# Side-chain changes in a nanobody designed against a plasmid stabilization protein

The starting design was a 124-residue nanobody (VHH) modelled against a plasmid stabilization protein from an Actinomycetota bacterium. All structures and binding outcomes here came from computational prediction, and none was measured experimentally.

Target sequence: MIYKVVFKGTTLKQLNRLPKADKARINAAIELLKTNPVPPAAKKLRDRPGYRIRVGNYRIIYHFEKSEIQILILKISHRKNVYQIN

Starting nanobody: DVQLVESGGGLVQPGGSLRLSCAYSGSIDSLLIADWYRQAPGKERELVAGITISVTGGADSTNYADSVKGRFTISRDSAKNTVYLQMNSLKPEDTAVYYCNAFLAAGGRFYDYWGQGTQVTVSS

The two are predicted to dock like this:
């Protein structure tokens, strides 16, 4: 069973703006989700519906609908060091 | 844990050929991308060739730096857990340490692993 990926909101645009190597890693991880939407790397979100995977310094928030055989990419964010503790 | 070991480097005359190998081992769920990088003295590390492995039954895809297109070929042998870089028509400008990098799923996470590097020297 191969899930279809749907990018919600601005997520596809965000992905396409990333550095080439980072985009390739994220796309490769998403391709793996199409064969198994809850791989060992996926973590269920604690306080809301959906799942998270981490690819390098990026977090990808997604949900999947088994009845529609779809994966919804909901958010792509970059972990940044906002604070430095000295 | 996962290890990458490069081999096949050495000294070669201009116009010669070498085949680099990157053997990967350990508990791996899926190899997703394998890349060859190189770094010449005083220069930044640069991507040379990459292979993206299909996990949905399609063909693997490859990409190359413009400077090596038509001369270098990346390939893999999944039965041997090895990625290759065939380097033909070598030039002095190809002199560098060549590194294997693998992006893979293992132990419930996604990782990038690096090999130790192998020296390629093209002596004019």
């Amino acid at each position: 069973m191969i899930y279809k990926v749907v990018f919600k909101g601005t997520t596809l645009k965000q992905l396409n703006r990333l550095p080439k190597a980072d985009k390739a890693r994220i796309n490769a991880a998403i391709e793996l989700l199409k064969t198994n939407p809850v791989p060992p790397a996926a973590k269920k979100l604690r306080d809301r519906p959906g799942y998270r995977i981490r690819v390098g310094n990026y977090r990808i928030i997604y949900h999947f609908e088994k009845s529609e055989i779809q994966i919804l990419i909901l958010k792509i964010s970059h972990r940044k060091n906002v604070y430095q503790i000295n | 844990d996962v290890q990458l070991v490069e081999s096949g480097g050495g000294l070669v005359q201009p116009g010669g050929s070498l085949r680099l190998s990157c053997a990967y081992s350990g508990s791996i769920d899926s190899l997703l991308i394998a890349d060859w990088y190189r770094q010449a003295p005083g220069k930044e590390r640069e991507l040379v060739a990459g292979i993206t492995i299909s996990v949905t039954g399609g063909a693997d895809s490859t990409n190359y730096a413009d400077s090596v297109k038509g001369r270098f070929t990346i390939s893999r042998d999944s039965a041997k857990n090895t990625v290759y870089l065939q380097m033909n028509s070598l030039k002095p400008e190809d002199t560098a340490v060549y590194y294997c990098n693998a992006f893979l799923a293992a132990g419930g996470r996604f990782y990038d692993y690096w090999g130790q590097g192998t020296q390629v020297t093209v002596s004019s």

Residues are numbered sequentially along each chain, not by an antibody scheme.

All three of the nanobody's binding loops (CDRs) met a largely helical face of the target. In CDR1, Leu32 lay against target Ala28, and Ile33 against target Ala24 and Ala28. Val55 in CDR2 touched target Glu31 and Leu32. In CDR3, Phe103 rested on target Arg25, Ala28 and Val55, and Phe110 on target Ala29, Leu32 and Ala41. Target Arg25 also formed salt bridges with binder Asp35 and Asp112 and a hydrogen bond with binder Asn101.

Each variant carried one nanobody mutation and was compared with the parent sequence, meaning the best design up to that point.

## 1. p.Phe110Trp

The CDR3 mutation p.Phe110Trp was predicted to be severely damaging. Phenylalanine had fitted against target Ala29, Leu32 and Ala41, whereas the tryptophan variant could not be placed reliably on the target. The larger indole ring probably exceeded the available space.

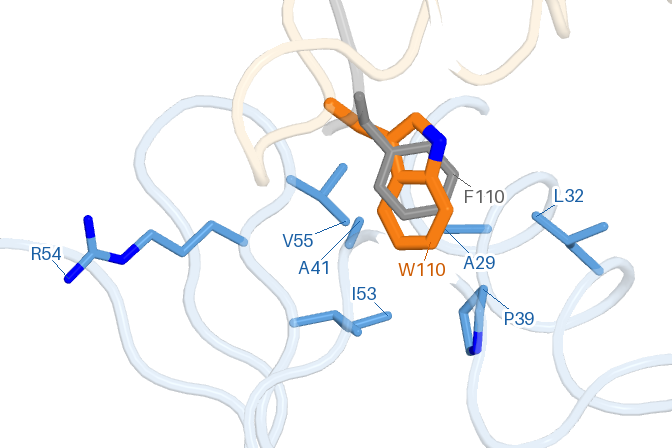
Close-up of p.Phe110Trp near target Ala29, Leu32 and Ala41, with the old side chain gray, the new one orange and target residues blue. These views use one predicted model apiece and draw its polar contacts as dashes; the text follows the consensus of the predictions, so the two can differ.

## 2. p.Val55Ala

In CDR2, p.Val55Ala was predicted to be damaging. Alanine still reached target Glu31 but lost valine's contact with target Leu32, suggesting that a lone methyl group covered too little of this surface.

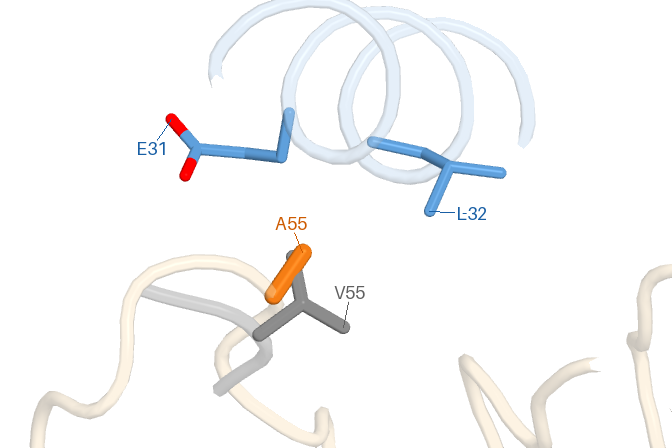
Binder p.Val55Ala beside target Glu31 and Leu32.

## 3. p.Ile33Leu

The prediction for p.Ile33Leu in CDR1 was severely damaging. Isoleucine had lain against target Ala24 and Ala28, but leucine left no dependable binding arrangement. The two are isomers, so the position of the branch likely mattered against these small helical residues.

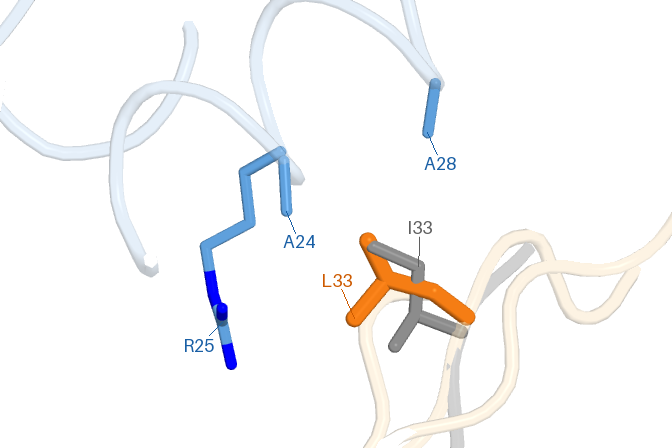
Binder p.Ile33Leu with target Ala24, Arg25 and Ala28.

## 4. p.Gly108Asp

The CDR3 mutation p.Gly108Asp was predicted to be advantageous. Glycine had grazed target Pro40 and Ala41, and aspartate made similarly faint contact with target Ala41 and Lys43. A negative charge near the lysine may have helped, although no steady salt bridge appeared. This variant became the parent sequence.

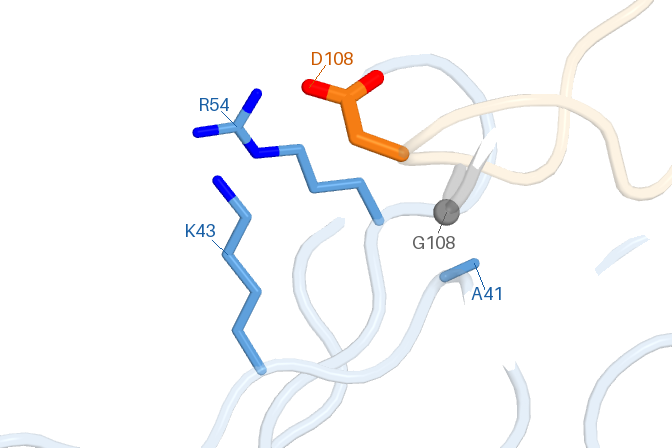
Binder p.Gly108Asp near target Ala41, Lys43 and Arg54, with the two designs superimposed.

## 5. p.Val55Ile

Lengthening the CDR2 valine through p.Val55Ile was predicted to be damaging. Isoleucine touched target Glu31 and Leu32 just as valine had, so the contacts did not explain the decline. Together with the alanine result, it suggested that valine's size suited the site.

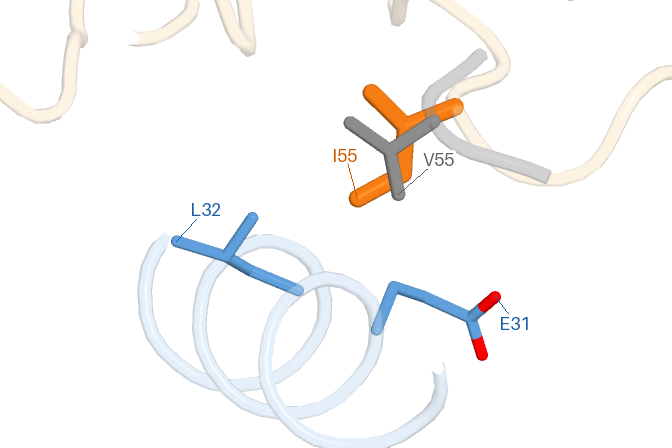
Binder p.Val55Ile alongside target Glu31 and Leu32.

## 6. p.Phe103Glu

Within CDR3, p.Phe103Glu was predicted to be severely damaging. The ring had covered target Arg25, Ala28 and Val55, and with glutamate the modelled complex became unreliable. An acid might have paired with the arginine, but it was probably a poor match for the neighbouring nonpolar surface.

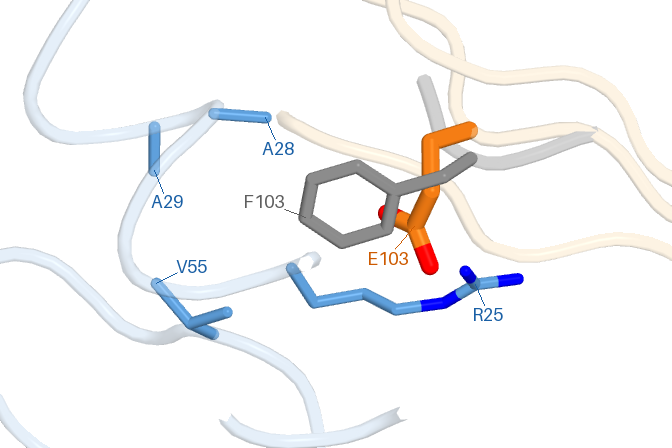
Binder p.Phe103Glu with target Arg25, Ala28, Ala29 and Val55, with the two designs superimposed.

## 7. p.Arg109Tyr

The mutation p.Arg109Tyr, also in CDR3, was predicted to be damaging. Arginine had rested against target Arg54 despite their shared positive charge. Tyrosine kept that contact and removed the apparent repulsion, leaving no evident reason for the poorer outcome.

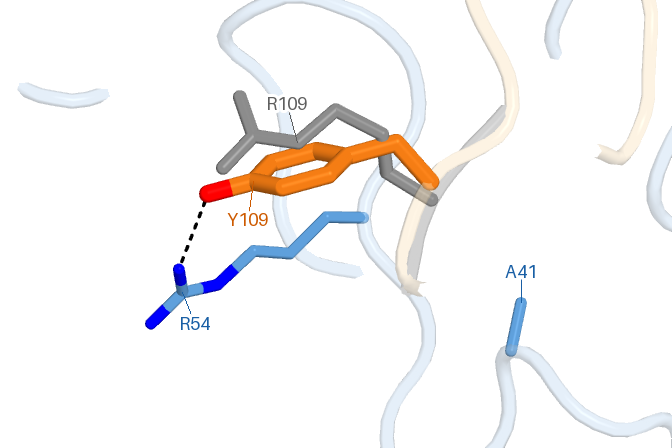
Binder p.Arg109Tyr near target Ala41 and Arg54.

## 8. p.Phe103Ser

A severely damaging effect was predicted for p.Phe103Ser. The ring that had lain over target Arg25, Ala28 and Val55 was gone, and no trustworthy placement emerged. Serine is uncharged, so the loss of nonpolar packing offered an explanation common to this variant and the glutamate one.

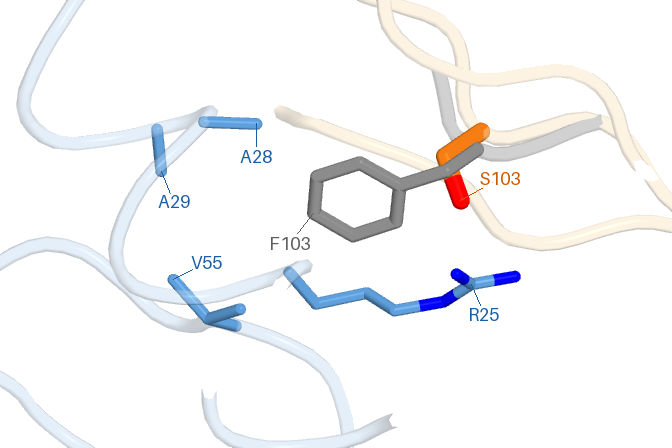
Binder p.Phe103Ser by target Arg25, Ala28, Ala29 and Val55, with the two designs superimposed.

## 9. p.Asn101Tyr

In CDR3, p.Asn101Tyr was predicted to be damaging. Tyrosine preserved the hydrogen bond to target Arg25, and binder Asp108 even gained a salt bridge with target Lys43. These contacts did not account for the decline, though the ring may have crowded the other groups around the arginine.

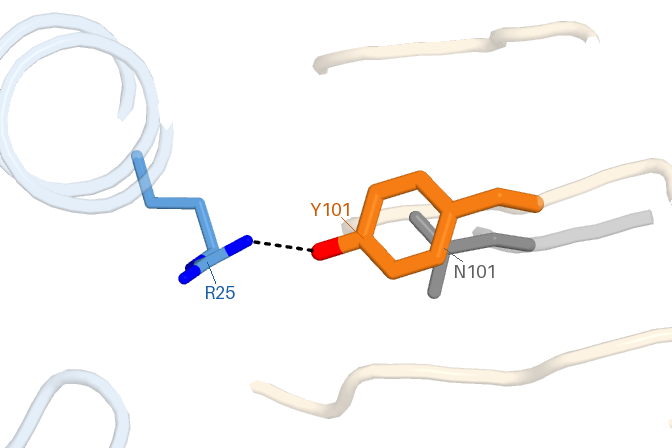
Binder p.Asn101Tyr next to target Arg25.

## 10. p.Phe103Tyr

Adding a hydroxyl through p.Phe103Tyr was predicted to be severely damaging. Phenylalanine's packing on target Arg25, Ala28 and Val55 gave way to an uncertain complex, even though the ring remained. All three substitutions were consistent with a snug, nonpolar site that needed filling but could not accommodate a polar tip.

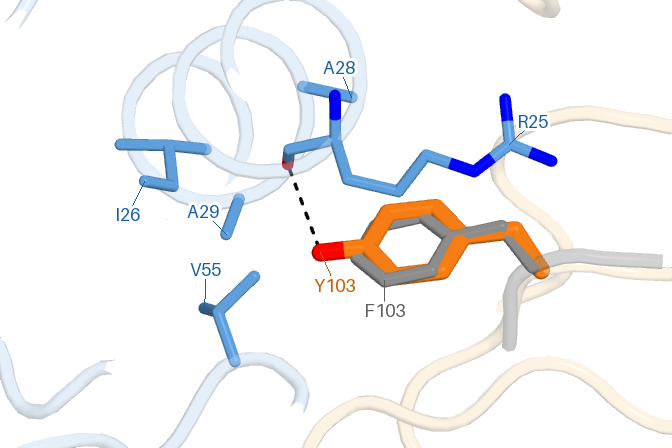
Binder p.Phe103Tyr among target Arg25, Ile26, Ala28, Ala29 and Val55.

## 11. p.Phe110Leu

The variant carrying p.Phe110Leu was predicted to be damaging. In the parent sequence, now containing Asp108, Phe110 touched target Ala29, Leu32, Ala41, Ile53 and Val55, and its backbone hydrogen-bonded to the backbone of target Arg54 and Gly56. Leucine retained only the contacts with target Ala29 and Ile53, and binder Val55 also lost touch with target Leu32. Leucine apparently underfilled a pocket for which tryptophan had seemed too large.

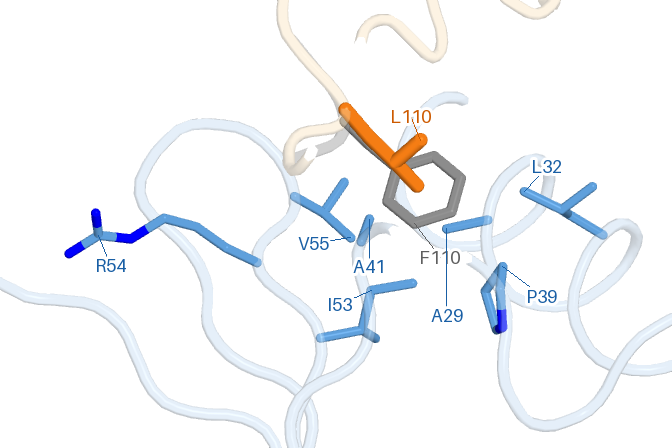
Binder p.Phe110Leu with target Ala29, Leu32, Ala41, Ile53, Arg54 and Val55.

## 12. p.Gly107Thr

Replacing a CDR3 glycine through p.Gly107Thr was predicted to be damaging. Both residues only brushed target Pro40 and Ala41, so the contacts offered no explanation. The branched threonine may have restricted a loop shape that glycine allowed.

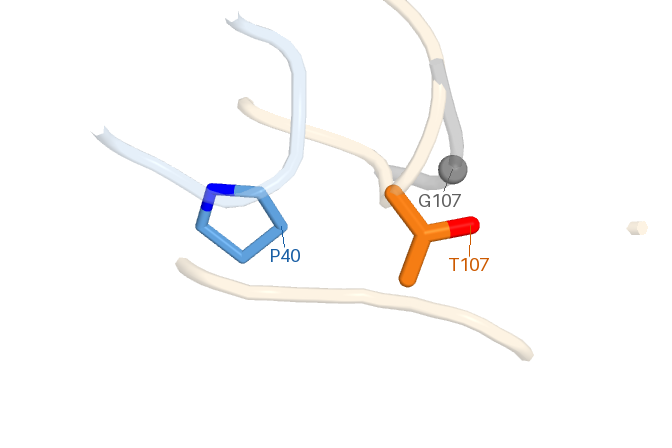
Binder p.Gly107Thr near target Pro40.

## 13. p.Ile33Leu

Tested on the parent sequence containing Asp108, p.Ile33Leu was again predicted to be severely damaging. Isoleucine here contacted target Arg25 as well as Ala24 and Ala28, while leucine once more yielded no credible arrangement. The repeat supported the inference that this site depended on side-chain shape.

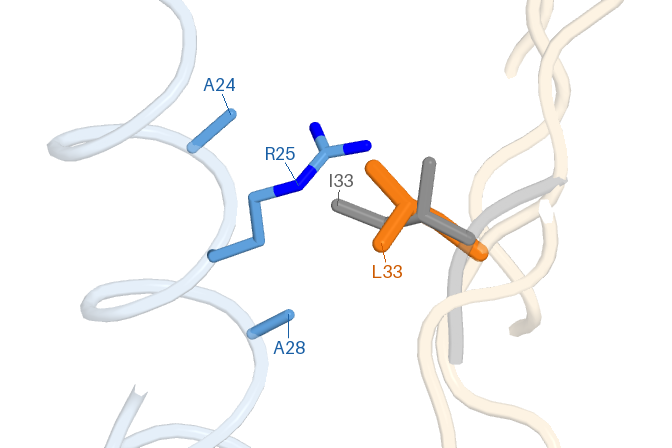
Binder p.Ile33Leu beside target Ala24, Arg25 and Ala28.

## 14. p.Tyr111Asp

The CDR3 mutation p.Tyr111Asp was predicted to be advantageous. Tyrosine had rested on target Gly56, which aspartate scarcely reached, so added contact could not explain the gain. The acid may have complemented the target's many basic residues. Asp111 joined Asp108 in the parent sequence.

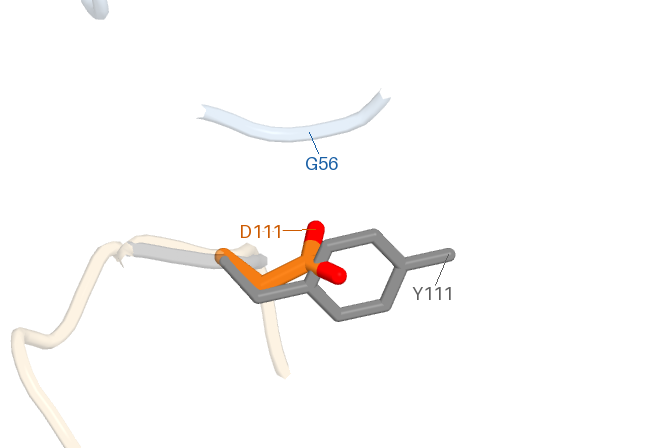
Binder p.Tyr111Asp next to target Gly56.

## 15. p.Asp35Glu

At the end of CDR1, p.Asp35Glu was predicted to be advantageous. Both acids formed a salt bridge with target Arg25, and glutamate's extra methylene may have allowed a better approach to the arginine. Glu35 was carried forward with Asp108 and Asp111.

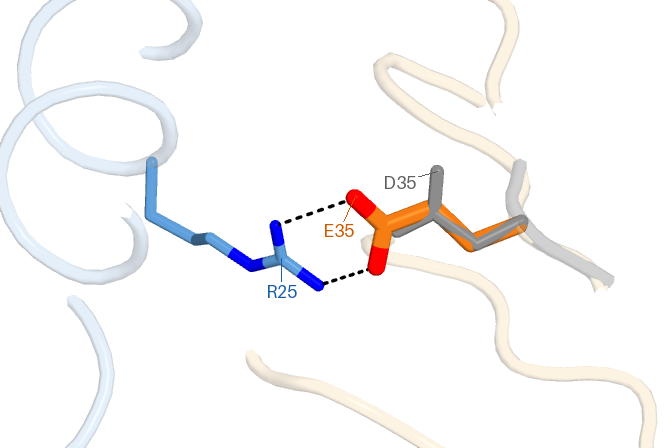
Binder p.Asp35Glu with target Arg25.

## 16. p.Asp111Pro

For p.Asp111Pro, the predicted effect was damaging. Aspartate's faint contact with target Gly56 disappeared. Although binder Asp112 gained packing against target Arg25, binder Asp29 left target Pro40, binder Arg109 left target Arg54, and binder Phe110 lost its backbone hydrogen bond to that arginine. Proline's rigid backbone probably distorted the loop, and the mutation also removed a potentially useful charge.

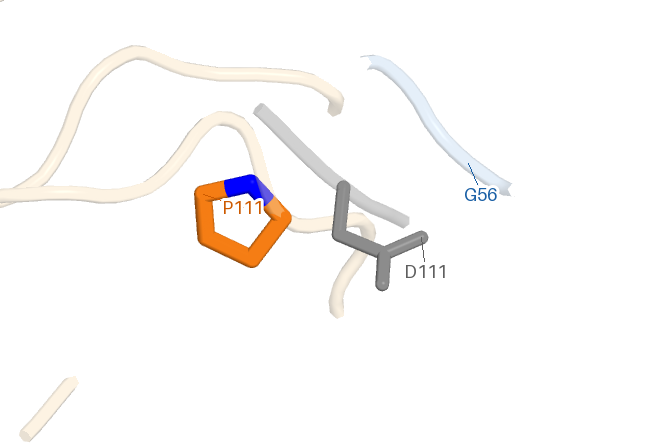
Binder p.Asp111Pro near target Gly56.

## The resulting design and the target's preferences

The best design was variant 15, which combined p.Asp35Glu, p.Gly108Asp and p.Tyr111Asp. It was predicted to be strongly advantageous relative to the starting design, and its interface was modelled with confidence.

Final nanobody: DVQLVESGGGLVQPGGSLRLSCAYSGSIDSLLIAEWYRQAPGKERELVAGITISVTGGADSTNYADSVKGRFTISRDSAKNTVYLQMNSLKPEDTAVYYCNAFLAAGDRFDDYWGQGTQVTVSS

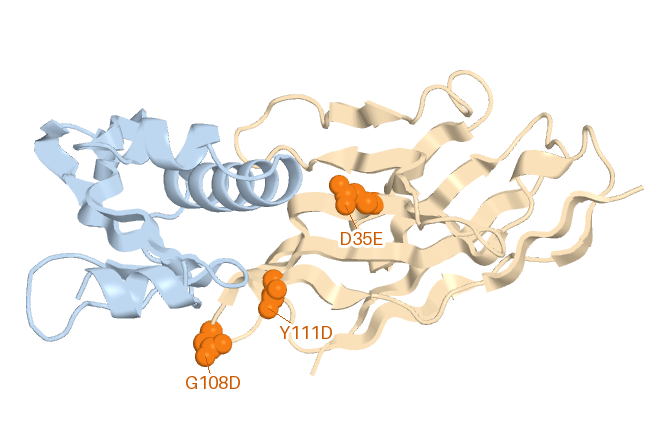
The whole final complex, with the target pale blue, the binder pale orange and side chains that differ from the start shown as orange spheres.

The predictions favored a closely fitted nonpolar core. Binder Ile33 and Phe103 covered the target helix around Ala28, binder Val55 met target Glu31 and Leu32, and binder Phe110 sat between that helix and the strand bearing target Ile53 and Val55. Every substitution tried at these binder positions was predicted to be damaging, most severely at 33 and 103 and with tryptophan at 110.

Around the core, the predictions favored acidic side chains. Target Arg25 was held by binder Glu35, Asp112 and Asn101, with glutamate preferred to aspartate at 35. Aspartate was also favored at binder positions 108 and 111, despite little direct contact.

The changes to avoid, according to the predictions, were resizing or reshaping the core side chains, putting polar groups at binder position 103, and placing tyrosine at 101 or 109. Threonine at 107 and proline at 111 were also disfavored, possibly because CDR3 had to keep the shape that paired the Phe110 backbone with target Arg54 and Gly56.